How does a binder grip a surface with no charged or aromatic side chains? This site, on an endospore appendages core domain-containing protein from Bacillaceae, is a patch of strands and loops rich in threonine and serine. It offers many hydroxyl groups but only scattered nonpolar surface.

Target sequence: MCNSGCNTCCSPAQFFQEKICGNYVGTGTVVQVWSAPAGSYISGTFEIFNPTSNTALATGTVTPSGTITPSPGDSASISLNSPTTSFSINAAAGDTGTFCITLYKRIVA

Starting nanobody (VHH): QVQLQESGGGLVQAGGSLRLSCAVSGITVSLSVMYWYRQAPGKQRELVAIIKEDGGAAYADSAKGRFTISRDNTKNTVYLQMDNLKPEDTAVYYCNAYRDDDEYWGQGTQVTVSS

Predicted starting complex, target first:
């Protein structure tokens, strides 16, 4: 009588999550706030918080693709199910706010 | 070489309309984030409108309801339709592109709105 299931057929997928949050200070130009080598992560969520005290739209741009544009008093996020290599923020000079990035990589034993 | 060339500026009476064009070479507009900025004399440059890679648009409060950003992917050109123009819209309008961690600027086109 066979008393065991499949012991060697599959390993559970393991994920490592990294969360990075910081402040941005607008310069009126695009400023990179995060980067990583290609293939470092399999997916991610990118967030910008644009407080009501700011004067203009903030723009968050993910390389190679993905853009969010919160107005003052709003937040915006984008979740991408593909590899990403950088996140950059463009905010008006003197505007400030908060960003958060949540990233996932698969760990292969 | 990436080049951005604005056109369509000029003098117009208040309440009038203009359509600005930004002809782009060296990068594909549908793969880029495209911006229109303006700068009035003695003032800081301000964002007017953005068109994202997916075609979604966003506008500064001063432009909402009057300005429309669009693009033509076959001509690799971005447009800014400006309606109901006011004297405070007088500025040099700049086209800007962001792609692959690089930023590109055009030379600007003058828009003057007379009262």
């Amino acid at each position: 009588m066979c008393n065991s299931g499949c012991n060697t057929c599959c390993s559970p997928a393991q994920f490592f999550q990294e969360k990075i949050c910081g402040n941005y200070v607008g310069t009126g130009t695009v400023v990179q706030v995060w980067s990583a080598p290609a293939g470092s992560y399999i997916s991610g969520t990118f967030e910008i918080f644009n407080p009501t005290s700011n004067t203009a739209l903030a723009t968050g741009t993910v390389t190679p693709s993905g853009t969010i544009t919160p107005s003052p008093g709003d937040s915006a996020s984008i979740s991408l199910n593909s590899p990403t290599t950088s996140f950059s923020i463009n905010a008006a000079a003197g505007d400030t706010g908060t960003f958060c990035i949540t990233l996932y990589k698969r760990i292969v034993a | 070489q990436v080049q951005l060339q604005e056109s369509g500026g000029g003098l117009v009476q208040a309440g009038g309309s203009l359509r600005l064009s930004c002809a782009v070479s060296g990068i594909t507009v549908s793969l880029s984030v495209m911006y229109w900025y303006r700068q009035a004399p003695g003032k800081q440059r301000e964002l007017v409108a953005i068109i994202k890679e997916d075609g979604g648009a966003a506008y500064a409060d001063s432009a909402k309801g009057r300005f429309t950003i669009s693009r033509d992917n076959t001509k690799n050109t971005v447009y800014l339709q400006m309606d109901n123009l006011k004297p405070e819209d007088t500025a040099v309008y700049y086209c800007n592109a962001y792609r692959d961690d690089d930023e590109y600027w055009g030379q600007g086109t003058q828009v003057t709105v007379s009262s």

Every structure and binding outcome here is computed, and nothing is measured. Residues are numbered sequentially along each chain, not by an antibody scheme. Each candidate alters the running best, which at first is the starting nanobody.

## V33E

Problem: True or false: is V33E predicted to cost the binder some of its binding?

Solution: True, a great deal. V33, in CDR1, rests against target T67, and with glutamate the model finds no reliable pose. A charge is probably hard to accommodate at this small nonpolar contact.

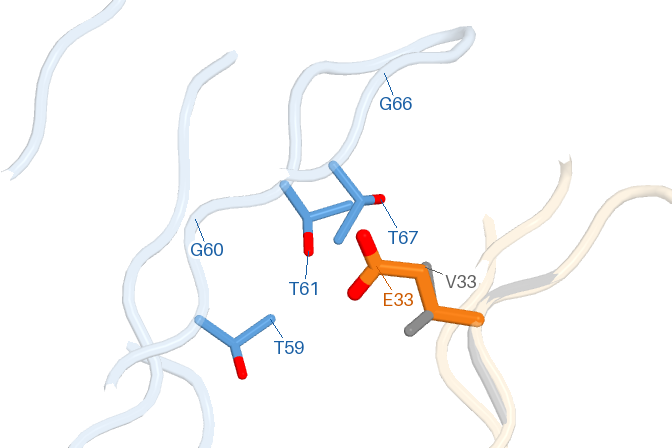
V33E overlaid on the earlier pose near target T59, T61 and T67, with the old side chain gray, the new one orange and target residues blue. The close-ups each come from a single predicted structure, whose polar contacts are dashed; the discussion ignores those that don't recur across predictions.

## Y98L

Problem: How does Y98L rate as a change to predicted binding?

Solution: Very harmful, most likely. Y98, in CDR3, lies against target V30, T61 and S88 and hydrogen bonds to S88. Leucine lacks both ring and hydroxyl, which may be why no convincing complex forms.

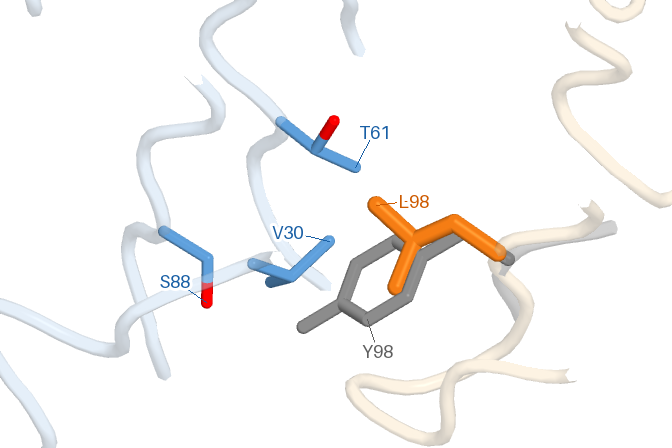
Y98L beside target V30, T61 and S88.

## I50M

Problem: Is I50M predicted to improve on the running best?

Solution: No, it is a long step backward. I50, in CDR2, touches target T59 and T69, whereas methionine leaves the binder's placement uncertain. Both are nonpolar, so isoleucine's stiffer, branched shape may be what matters.

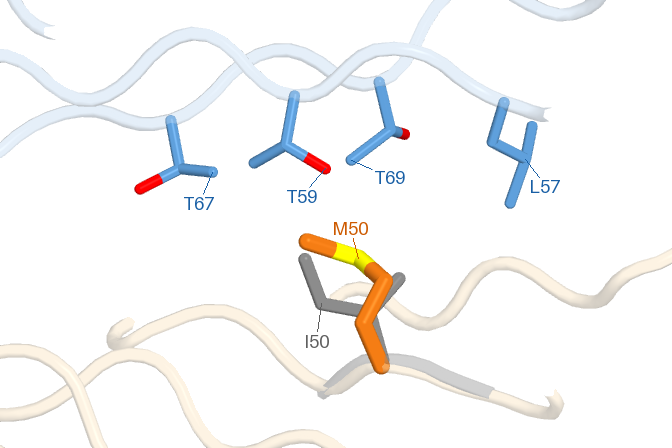
I50M overlaid on the earlier pose, with target L57, T59, T67 and T69.

## D101R

Problem: What is the expected binding outcome of D101R?

Solution: Probably much diminished binding. D101, in CDR3, hydrogen bonds to target T63 and S86, and the arginine variant has no dependable pose. A long, positive donor seems a poor substitute for a short acceptor between these hydroxyls.

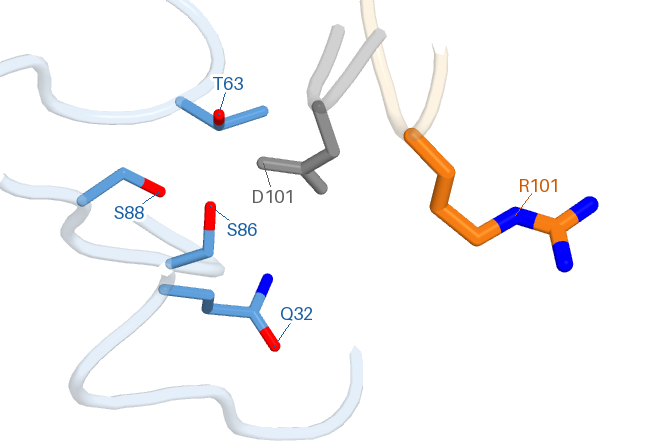
D101R overlaid on the earlier pose, with target Q32, T63, S86 and S88.

## E53P

Problem: True or false: would E53P weaken modelled binding?

Solution: True, severely. E53, in CDR2, hydrogen bonds to target T67 and the backbone of G66. Proline's side chain cannot do this and may also distort the loop, either of which could explain the uncertain docking.

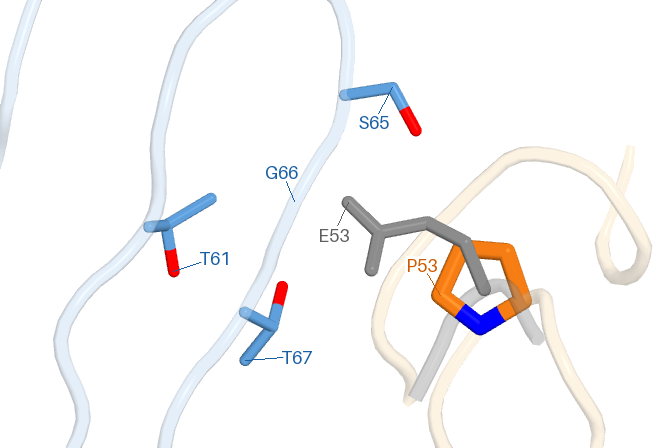
E53P overlaid on the earlier pose, near target S65, G66 and T67.

## Y98S

Problem: How does Y98S rate for predicted binding?

Solution: Most likely very harmful. The binder's contacts with target V30, T61 and S88 give way to an unsettled pose. Serine keeps a hydroxyl but is probably too short to reach across the surface that tyrosine covers.

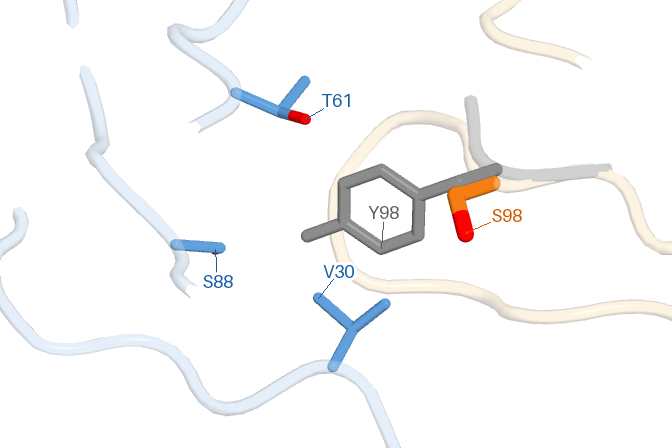
Y98S overlaid on the earlier pose, with target V30, T61 and S88.

## A58R

Problem: Is the A58R candidate a predicted improvement on the running best?

Solution: Yes, a large one, and it becomes the running best. A58, in CDR2, only grazes target L57 and T69. Arginine lies against both and hydrogen bonds to T69, its backbone and S71. Its long stem and donor-rich tip appear to suit this mix of nonpolar surface and oxygens. Elsewhere, binder E103 gains a hydrogen bond to the backbone of target V30.

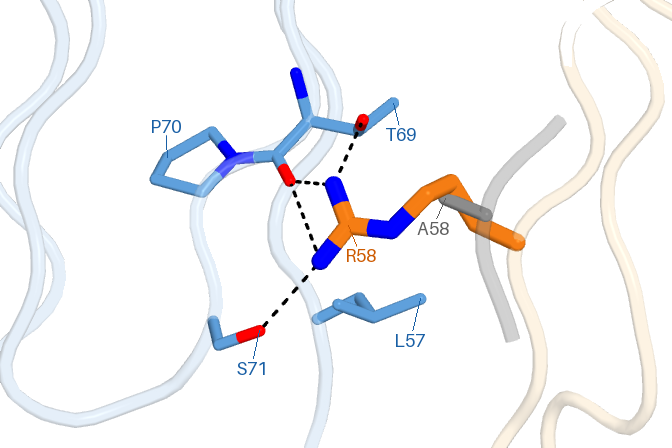
A58R beside target L57, T69, P70 and S71.

## E53V

Problem: What is E53V expected to do to binding?

Solution: Probably reduce it sharply. In the running best, E53 hydrogen bonds to target T67, and with valine the binder is not reliably placed. Since valine and proline both fare badly, losing the polar group is a plausible common cause.

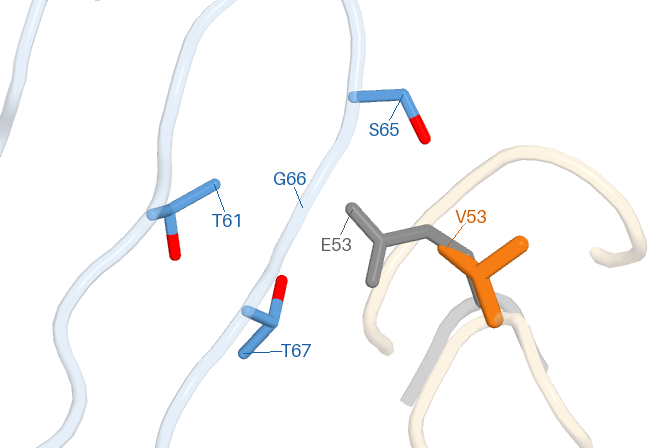
E53V overlaid on the earlier pose, near target S65, G66 and T67.

## K52G

Problem: True or false: is K52G expected to cost binding?

Solution: True, much is lost. K52, in CDR2, leans on target T67, and the glycine variant yields no trustworthy complex. Removing the side chain takes away that contact and may loosen the loop.

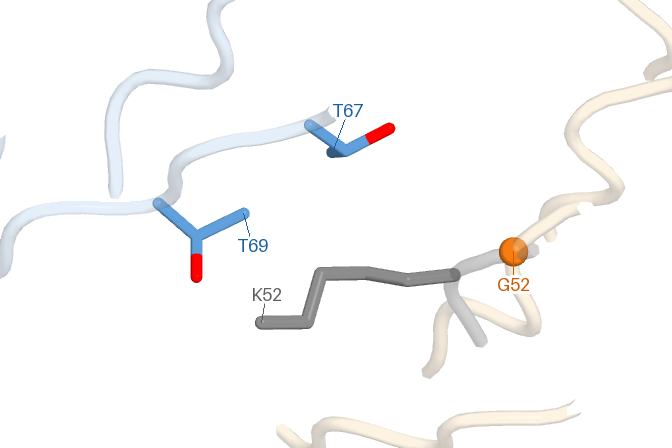
K52G beside target T67 and T69.

## V33N

Problem: How does V33N rate as a change to modelled binding?

Solution: Very harmful, most likely. Valine's contact with target T67 is replaced by a doubtful pose. Asparagine is uncharged, so taken with V33E this suggests that polarity or shape is the trouble, beyond charge alone.

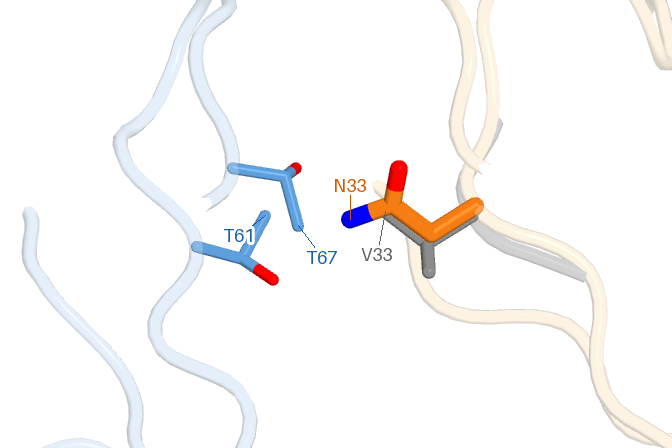
V33N overlaid on the earlier pose, with target T61 and T67.

## R58Q

Problem: Is R58Q predicted to beat the running best?

Solution: No, it falls far behind. Glutamine still touches target L57 and T69 and keeps the hydrogen bonds to T69. The bond to target S71 disappears, as does binder E103's bond to the target V30 backbone. Arginine's extra reach, or perhaps its charge, seems important.

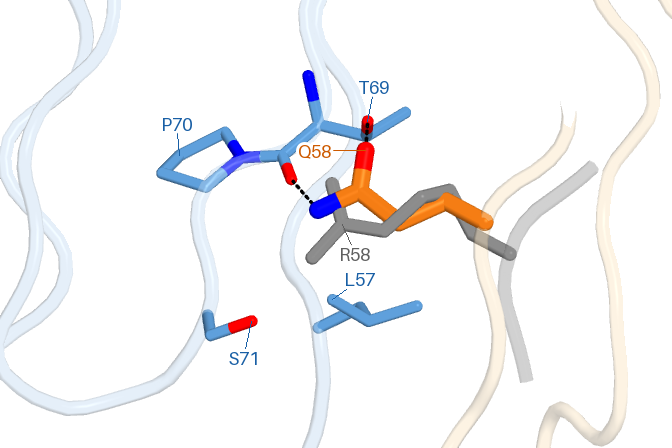
R58Q beside target L57, T69, P70 and S71.

## R58L

Problem: What binding outcome is expected of R58L?

Solution: Probably far weaker binding. Leucine cannot reproduce arginine's hydrogen bonds to target T69 and S71, and the model settles on no clear arrangement. Nonpolar bulk near target L57 is apparently not enough.

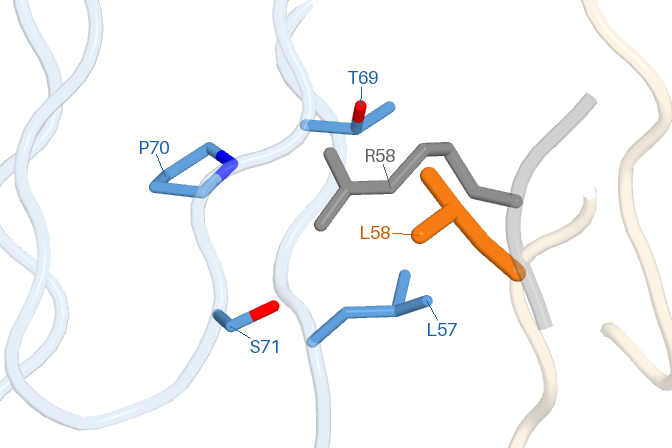
R58L beside target L57, T69, P70 and S71.

## N96D

Problem: True or false: would N96D cost the binder some predicted binding?

Solution: False; it gains, and N96D joins A58R in the running best. Neither asparagine nor aspartate at this CDR3 position touches the target consistently, but binder Y35 gains a hydrogen bond to target N90. The effect is presumably indirect, and the contacts do not show how it arises.

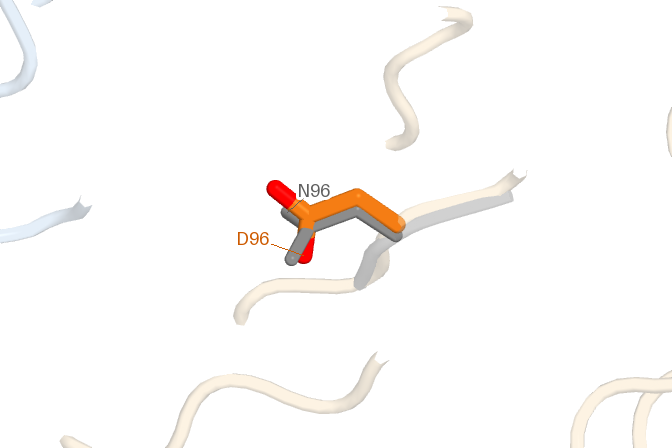
N96D, with no target residue near enough to draw.

## E103Q

Problem: How does E103Q rate for computed binding?

Solution: Harmful, most likely. Like glutamate, glutamine at this CDR3 position touches target T29 and V30 and hydrogen bonds to the V30 backbone. However, binder Y35 loses its packing against target N90, and binder R45 its bond to the target G28 backbone. The negative charge may help position other binder side chains.

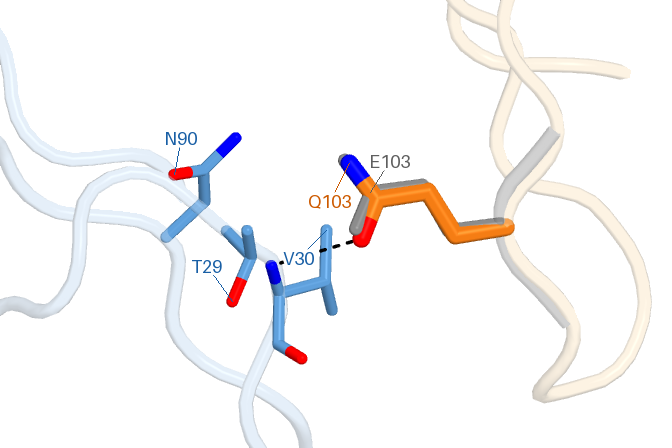
E103Q beside target T29, V30 and N90.

## R58G

Problem: Is R58G a predicted improvement on the running best?

Solution: No, a large step backward. Glycine has nothing to replace arginine's contacts with target L57, T69 and S71, and the docking becomes unreliable. Added backbone flexibility may contribute.

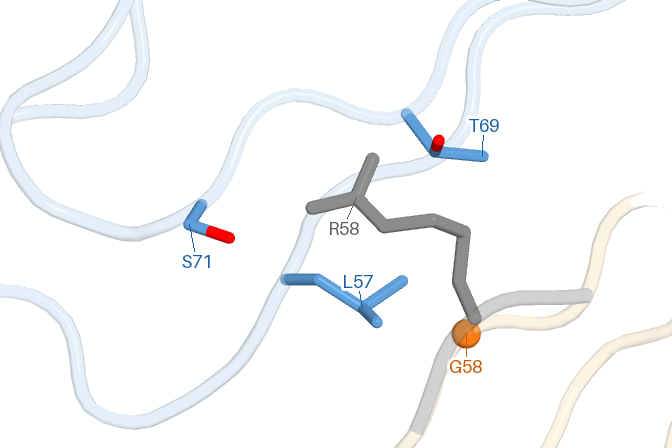
R58G beside target L57, T69 and S71.

## Y98W

Problem: What is the expected binding outcome of Y98W?

Solution: Probably greatly diminished binding. Tyrosine fits against target V30, T61 and S88, while tryptophan gives no credible pose. Aromatic character alone seems insufficient: the larger ring may not fit, and it lacks tyrosine's hydroxyl for bonding to S88.

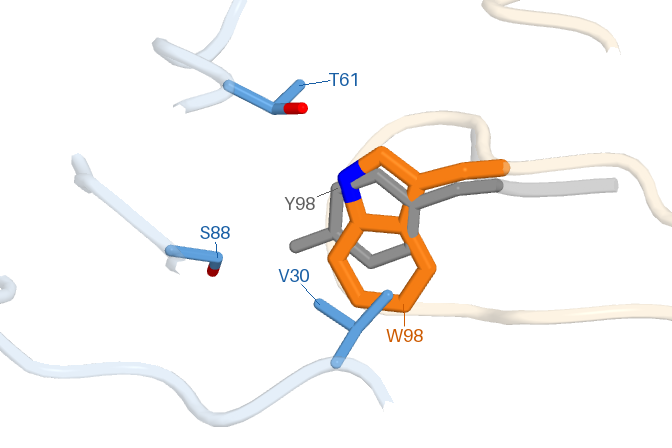
Y98W beside target V30, T61 and S88.

## Y35W

Problem: True or false: is Y35W predicted to weaken binding?

Solution: False; it gains binding and enters the running best. Y35, in CDR1, touches target T59 and N90 and hydrogen bonds to N90. Tryptophan still touches both, reaches target V30 and hydrogen bonds to T59 instead. Binder I50 also picks up contact with target T69. The broader ring probably fills the space better while still offering a donor.

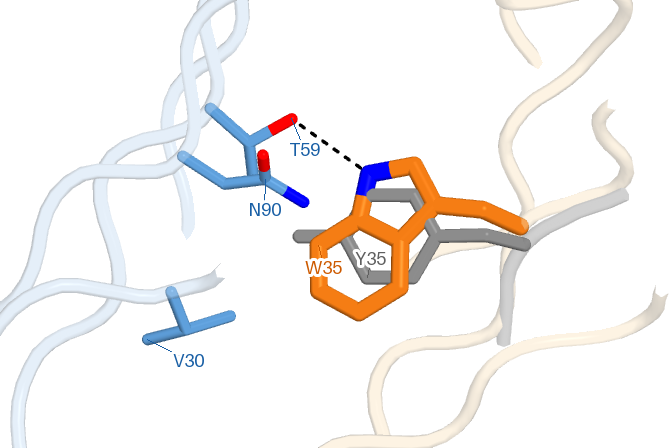
Y35W beside target V30, T59 and N90.

## E103H

Problem: How does E103H rate as a change to predicted binding?

Solution: Very harmful, most likely, so the running best stands. Glutamate sits against target T29 and V30 and bonds to the V30 backbone, whereas histidine leaves the complex ill defined. As with glutamine, the lost charge may matter, and the ring may fit poorly too.

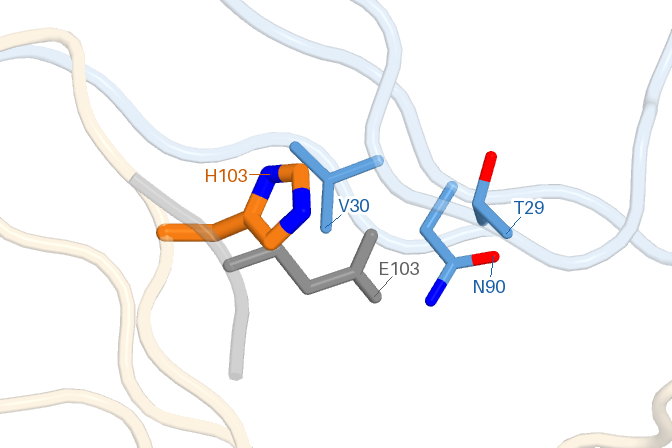
E103H beside target T29, V30 and N90.

## What this target wants

The best design overall is Y35W/A58R/N96D, which has a confidently modelled interface and is predicted to bind far better than the start.

Final sequence: QVQLQESGGGLVQAGGSLRLSCAVSGITVSLSVMWWYRQAPGKQRELVAIIKEDGGARYADSAKGRFTISRDNTKNTVYLQMDNLKPEDTAVYYCDAYRDDDEYWGQGTQVTVSS

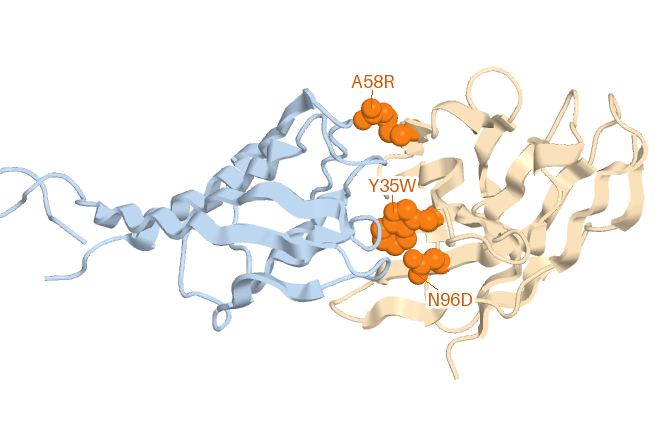
The final complex, with the target pale blue, the binder pale orange and the side chains that differ from the start as orange spheres.

The predictions favor side chains that both lie against this surface and hydrogen bond to it. Binder R58 spans target L57, T69 and S71, binder W35 covers target V30, T59 and N90, and binder Y98 meets target V30, T61 and S88.

They also favor acidic binder residues at 53, 101 and 103, paired with target hydroxyls and backbone, and aspartate at 96, apparently as indirect support. Branched, nonpolar V33 and I50, together with K52, hold the binder against target L57, T67 and T69. Framework Y37, R45 and L47 make contacts too, though no candidate tests them.

The changes to avoid, on these predictions, are polar residues at binder position 33, methionine at 50, glycine at 52, shorter side chains at 58 and loss of the acids at 53, 101 or 103. At 98, neither a smaller side chain nor a larger ring is predicted to stand in for tyrosine.